The target was a YraN family protein from Gleimia hominis. The site addressed by the binder, an antibody Fv, spanned helix ends, strands and connecting loops, and mixed charged side chains with hydrophobic and glycine residues.

Target sequence: MKRTCYALGRAGEDAAANYLRDTLGWRILERNYKRKHCELDIVADDGTQLVVVEVRTRRGSTCGTALESVTEAKLNRLHRGAHQWRCERGVNRGYRVDLLTVSVRGSRADLQLHRGIV

Starting Fv: VH: QVQLQQPGTELVNPGASLKMSCKTSGYTFTNFPMHWVKQTPGQGLEWIGAIDPLNGKTSYSQKFKGKATLTTDTSSSTAYMQLSSLTSEDSAVYYCARRLGTGLGYWGQGTSVTVSS VL: QIVLTQSPSSLAVSVGEKVTLSCKSSQSLIDDYNNDNYFAWYQQKSGRSPKLLLHWGSERFSGVPDRFTGSGSGTDFTLTISSVKAEDLAVYYCQQSYDDPSTFGGGTKLEIK

Co-folded model of the target and the binder:
Amino acid sequence: MKRTCYALGRAGEDAAANYLRDTLGWRILERNYKRKHCELDIVADDGTQLVVVEVRTRRGSTCGTALESVTEAKLNRLHRGAHQWRCERGVNRGYRVDLLTVSVRGSRADLQLHRGIV
Amino acid sequence: QVQLQQPGTELVNPGASLKMSCKTSGYTFTNFPMHWVKQTPGQGLEWIGAIDPLNGKTSYSQKFKGKATLTTDTSSSTAYMQLSSLTSEDSAVYYCARRLGTGLGYWGQGTSVTVSS
Amino acid sequence: QIVLTQSPSSLAVSVGEKVTLSCKSSQSLIDDYNNDNYFAWYQQKSGRSPKLLLHWGSERFSGVPDRFTGSGSGTDFTLTISSVKAEDLAVYYCQQSYDDPSTFGGGTKLEIK
């Protein structure tokens, strides 16, 4: 069960990237940007703005309780990571933070975008 | 399947106001701004503005500030545009549209507005 | 605001011919980081709403036939129809989404002989 949730998490991030690219028409600029003290799941462009996408994957009753909201501490780390990513890549554009939840039941996945969670 | 439904025709008197609807289905309404576009035979396509149904924030082309007012009703997944102080120059087809990438991927069928002169 | 200039304003061609349509922007529509173009092409048939053909400059929207291709970058964009069909009778518009307000070109009317 726990190992299935970790494997599901990677599959969930793949599903998230495919949804953003194939269903929403976004460009994926980077995935799994990791630095000391920050991590960005997906950096994308929605056609007008840069978007940092936090991906949360859960299986219904089998994966335990996921956080229902993104904490202030997590948001601060996302903003730090976005700032660092922009500096490293030479990007001078503004951005927003979105949450993309991936809920897996059996062979199906339901994706829900929560835009602008600040 | 994404659908945007608009009323087909509106005939209105000069000086009146008109509120037109764009009823959506097939996607999460609050996830995407709604765009509005005016089309006239002589001026082609003109972007009017957009409204973010998540927070109610609007952006307008300068030409349409004071003319158009964009609102939403999230409980019915419906966007609205109100045109004020109608003149014959407001006679046009008005579209609602939802973005996909850098373009407007889904369009209503348009509301044809005729302002009697 | 950004001005898009389309040319020609109209043209007539026979079925099977190759057509190129131009759209020129008053400023670059390109992202410095990714070289992506904030640009789209539309087809509008009489009595119908516009239909997205290409976005990101040259990426076809789902269901758009392969005979429609986009090229160009920055300020100069071209829509090519490799072998025109009778159903391609329409007005073609370009649009930029680089800056607010978003703007459209004046359109190119394609007629089929």

Residues are numbered sequentially along each chain, not by an antibody scheme; binder residues are marked VH or VL, and unmarked residues belong to the target. Each round mutated the running best and was judged against it. All structures and binding outcomes here were predicted by computation, and none came from an experiment.

## Round 1: VL Y38E

VL Y38, in CDR-L1, lay against D45 and G47 and hydrogen-bonded to D45 and R93. Its replacement by glutamate was predicted to be strongly deleterious, and no reliable complex was obtained. The mutation probably sacrificed the ring's packing while bringing a negative charge close to D45.

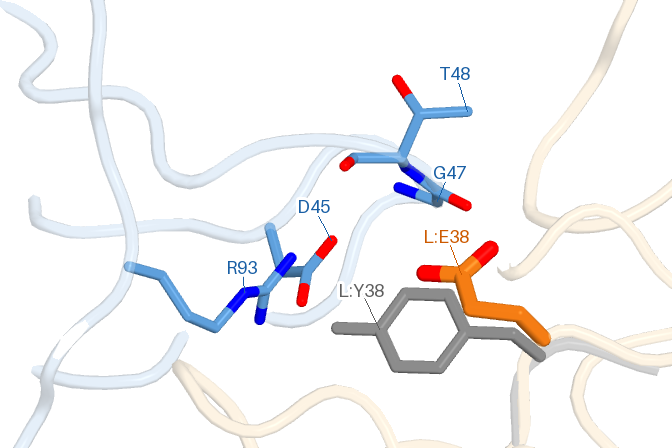
VL Y38E laid onto the earlier pose near D45, G47 and R93, with the old side chain gray, the new one orange and target residues blue. Here and below, any dashes link polar atoms that lie close in one sampled model; some don't hold up in repeat predictions, and the text doesn't count them.

## Round 2: VL E59H

Histidine replaced VL E59, the CDR-L2 residue that formed a salt bridge with R27. The predicted effect was severely deleterious. The variant could not be placed with confidence, plausibly because a mostly uncharged histidine cannot pair with arginine as a carboxylate does.

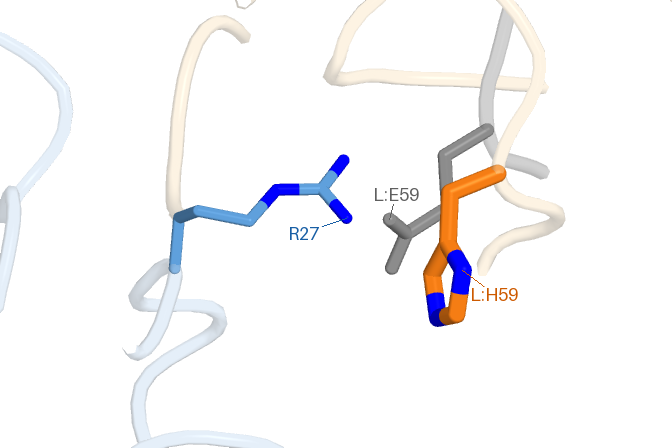
VL E59H beside target R27.

## Round 3: VH L100H

In CDR-H3, VH L100 rested on G25 and was changed to histidine. This was predicted to be beneficial, and the variant became the running best. The histidine contacted both L24 and G25 and hydrogen-bonded to the T23 backbone, while VH N31 gained a bond to the R115 backbone. A flat ring with polar nitrogens may have suited this helix end better than a purely aliphatic group.

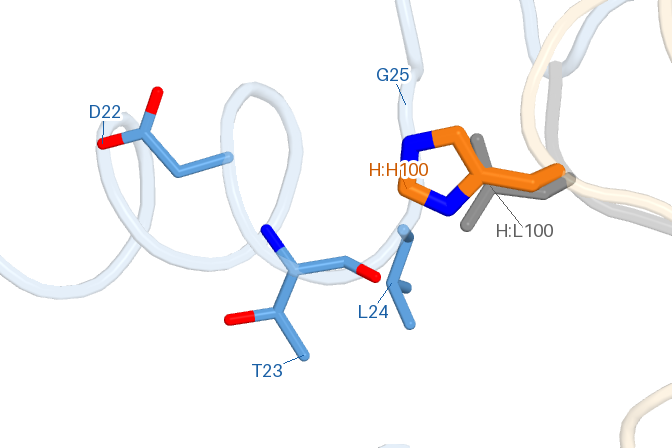
VH L100H with target residues D22 to G25.

## Round 4: VH R99Q + VL Y33S

Glutamine replaced VH R99, which lay against T48 from CDR-H3, and serine replaced VL Y33, which touched L29 and V91 from CDR-L1. Predicted to be beneficial, the pair was carried forward. VH Q99 hydrogen-bonded to T48, and VL S33 to R93 while still touching V91, although the hydrogen bonds gained in round 3 disappeared. Removing a positive charge near an arginine-rich site may have helped, but neither mutation was tested alone.

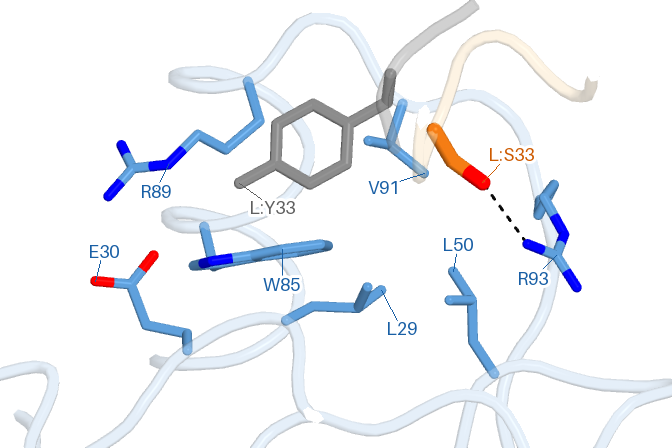
VL Y33S among target residues including L29, V91 and R93.

## Round 5: VH L54F + VL N34T

VH L54, set against R115 in CDR-H2, became phenylalanine; VL N34, a CDR-L1 residue touching L29 and hydrogen-bonded to D45, became threonine. The combination was predicted to be beneficial and was retained. The new residues kept their respective contacts with R115 and L29, but the D45 bond was lost, as were backbone hydrogen bonds from VH to R115 and L24. An aromatic ring may suit arginine's flat guanidinium group, though the contacts did not clearly explain the gain.

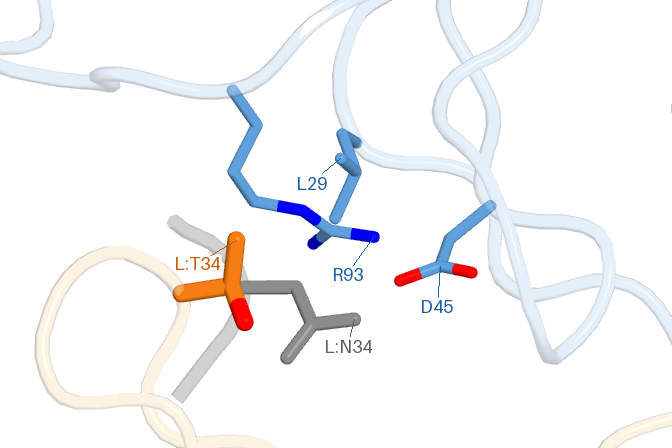
VL N34T with target L29, D45 and R93.

## Round 6: VL D36L

VL D36, in CDR-L1, lay along R27 and formed a salt bridge with it. Leucine here was predicted to be beneficial and entered the running best. It gave up the salt bridge but packed against R27, L29 and D45. Broader packing, and removal of a carboxylate near D45, probably outweighed the loss, especially as VL E59 still paired with R27.

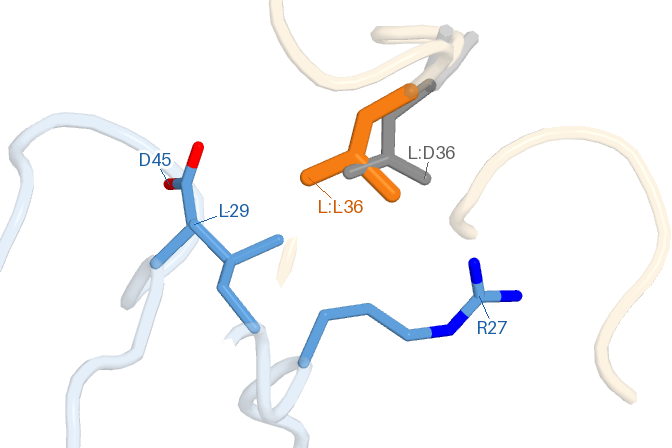
VL D36L with target R27, L29 and D45.

## Round 7: VH G101L

Leucine was introduced at VH G101, a CDR-H3 residue that only grazed L24, G25, D46 and G47. The mutation was predicted to be highly deleterious, and no credible binding mode emerged. The glycine's sparse contacts may have reflected a close backbone approach with little room for a side chain.

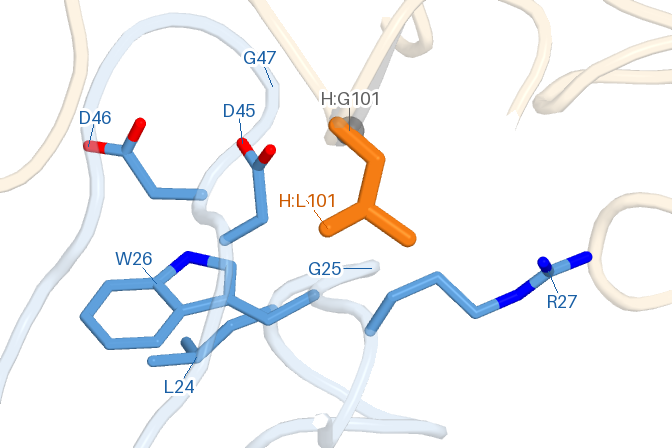
VH G101L laid onto the earlier pose, with target L24 to R27 and D45 to G47.

## Round 8: VH G101N

The same lightly contacting VH G101 was next changed to asparagine. A strongly deleterious effect was predicted. The asparagine touched G25 and hydrogen-bonded to its backbone, but VH Q99 lost T48, VH H100 lost L24, and the contacts of VH N31 shifted. Accommodating even a polar side chain apparently disturbed the neighbouring residues.

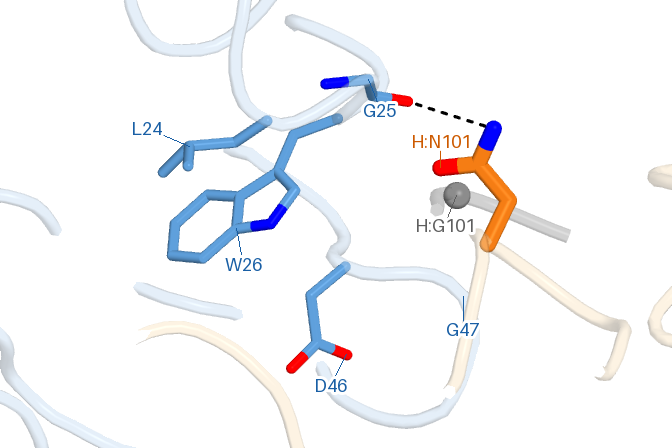
VH G101N with target L24 to W26, D46 and G47.

## Round 9: VH Q99H + VL S33V

Histidine replaced VH Q99, the hydrogen-bond partner of T48, and valine replaced VL S33, which touched V91. Together they were predicted to be neutral and were not kept. VH H99 bonded to the D46 backbone instead, and VL V33 lay against G90, suggesting an exchange of comparable contacts.

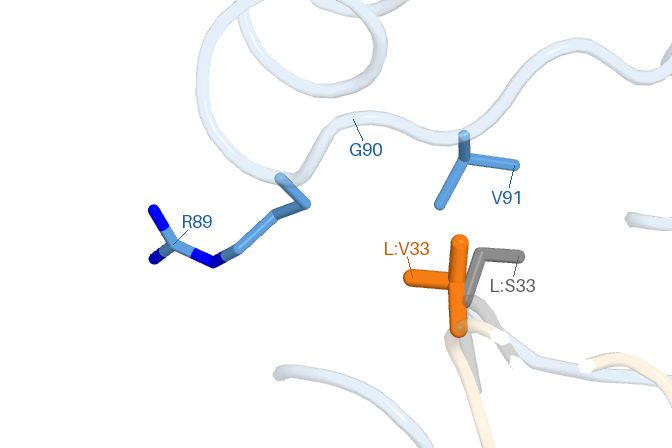
VL S33V with target R89, G90 and V91.

## Round 10: VH D52T

VH D52, in CDR-H2, formed a salt bridge with R115. Its mutation to threonine was predicted to be neutral, leaving the running best unchanged. Threonine packed against R115, and VH N31 gained hydrogen bonds to Y19 and the L111 backbone, while VH Q99 lost its bond to T48. The salt bridge thus seemed dispensable, or was offset by the new contacts.

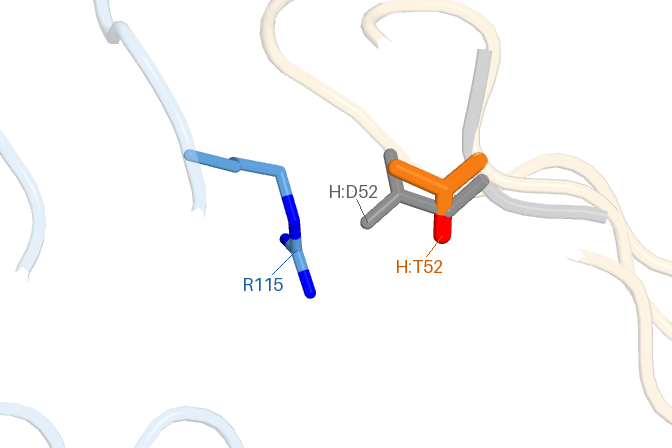
VH D52T beside target R115, with the old binder laid onto the new pose.

## Round 11: VH F32M

Methionine took the place of VH F32, which rested on L24 from CDR-H1. The change was predicted to be neutral and was not adopted. Methionine kept the L24 contact and also reached W26, so a flexible hydrophobic chain appeared to serve as well as the ring.

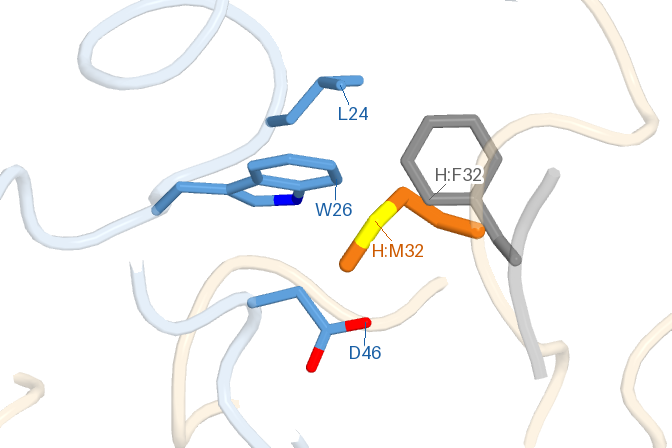
VH F32M with target L24, W26 and D46.

## Round 12: VH F32W + VH G101R

VH F32, against L24, became tryptophan, and VH G101, skimming the loops around G25 and D46, became arginine. The pair was predicted to be severely deleterious and gave no dependable structure of the complex. Crowding by arginine would fit the earlier results at VH G101, although tryptophan may also have contributed.

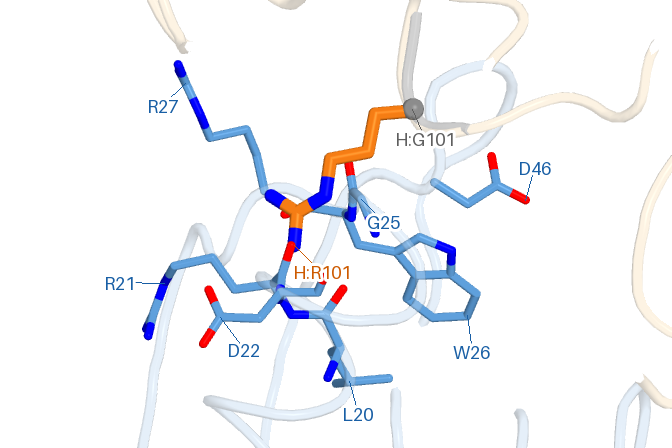
VH G101R laid onto the earlier pose, with target L20 to D22, G25 to R27 and D46.

## Round 13: VH G101V

Valine was substituted for VH G101, at the edge of contact with L24, G25, D46 and G47. This was predicted to be deleterious, though less so than leucine or asparagine. Valine met G25, W26 and D46, but VH H100 and the framework residue VL H55 both lost G25, and VL L36 lost L29. Its own packing seemingly came at the expense of the surrounding fit.

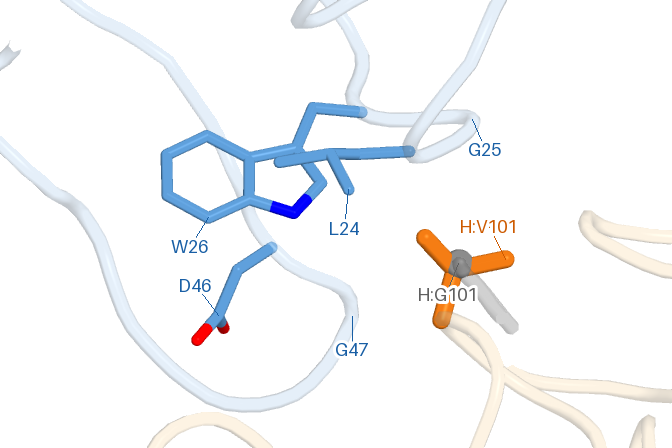
VH G101V with target L24 to W26, D46 and G47.

## Round 14: VH H100T + VL W56N

Threonine replaced VH H100, which covered L24 and G25. Asparagine replaced VL W56 of CDR-L2, which lay across R27, D45 and G47 and hydrogen-bonded to the G25 backbone. The prediction was strongly deleterious, with the binder's placement uncertain. Losing both rings probably removed much of the central packing, but their separate shares were unknown.

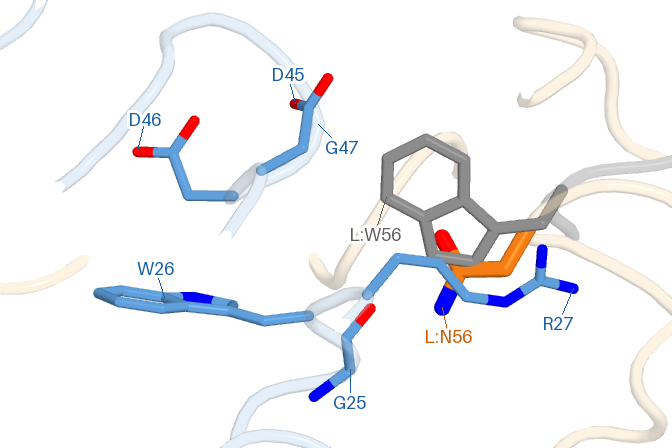
VL W56N laid onto the earlier pose, with target G25 to R27 and D45 to G47.

## Round 15: VH D52M + VH G101L

VH D52, the salt-bridge partner of R115, became methionine, and VH G101, in glancing contact around G25 and D46, became leucine. These mutations were predicted to be highly deleterious, and no trustworthy pose resulted. VH G101L alone had behaved similarly and was probably sufficient, leaving the effect of methionine unresolved.

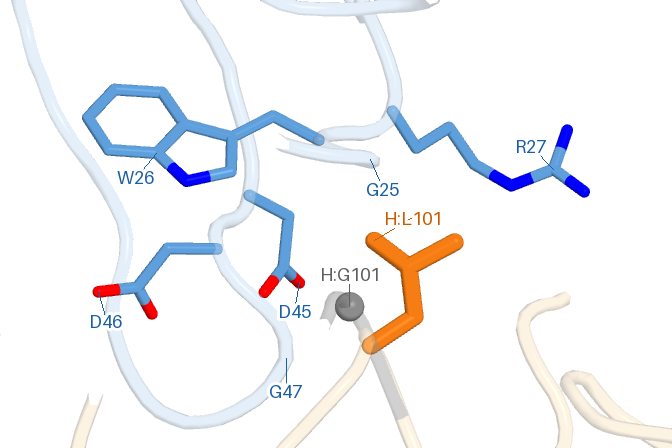
VH G101L with target G25 to R27 and D45 to G47.

## The resulting design

The best design overall came from round 6 and carried VH L54F + R99Q + L100H and VL Y33S + N34T + D36L. It was predicted to bind far better than the starting Fv, through a confidently modelled interface.

Final Fv: VH: QVQLQQPGTELVNPGASLKMSCKTSGYTFTNFPMHWVKQTPGQGLEWIGAIDPFNGKTSYSQKFKGKATLTTDTSSSTAYMQLSSLTSEDSAVYYCARQHGTGLGYWGQGTSVTVSS VL: QIVLTQSPSSLAVSVGEKVTLSCKSSQSLIDDSTNLNYFAWYQQKSGRSPKLLLHWGSERFSGVPDRFTGSGSGTDFTLTISSVKAEDLAVYYCQQSYDDPSTFGGGTKLEIK

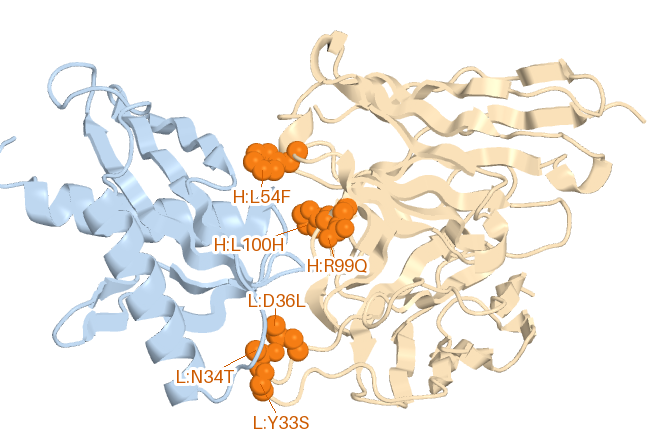
The final complex, with the target pale blue, the binder pale orange and side chains that differ from the start as orange spheres.

The predictions favored hydrogen-bonding aromatic residues at the centre of the site: VL Y38 and VL W56 over D45 and G47, and VH H100 against L24 and G25. They favored an acid at VL 59 opposite R27, but leucine at VL 36, where R27 adjoined L29 and D45. VL D31 paired with R93 but was never varied. Phenylalanine at VH 54, glutamine at VH 99 and small hydroxyl residues at VL 33 and VL 34 were supported only as parts of paired mutations, while VH 32 tolerated methionine and VH 52 threonine.

The changes to avoid, on these predictions, were an acid at VL 38, loss of the charge at VL 59, and joint removal of the rings at VH 100 and VL 56. Most consistently, they favored keeping glycine at VH 101, where every side chain tried gave a poorer design, even when it made new contacts.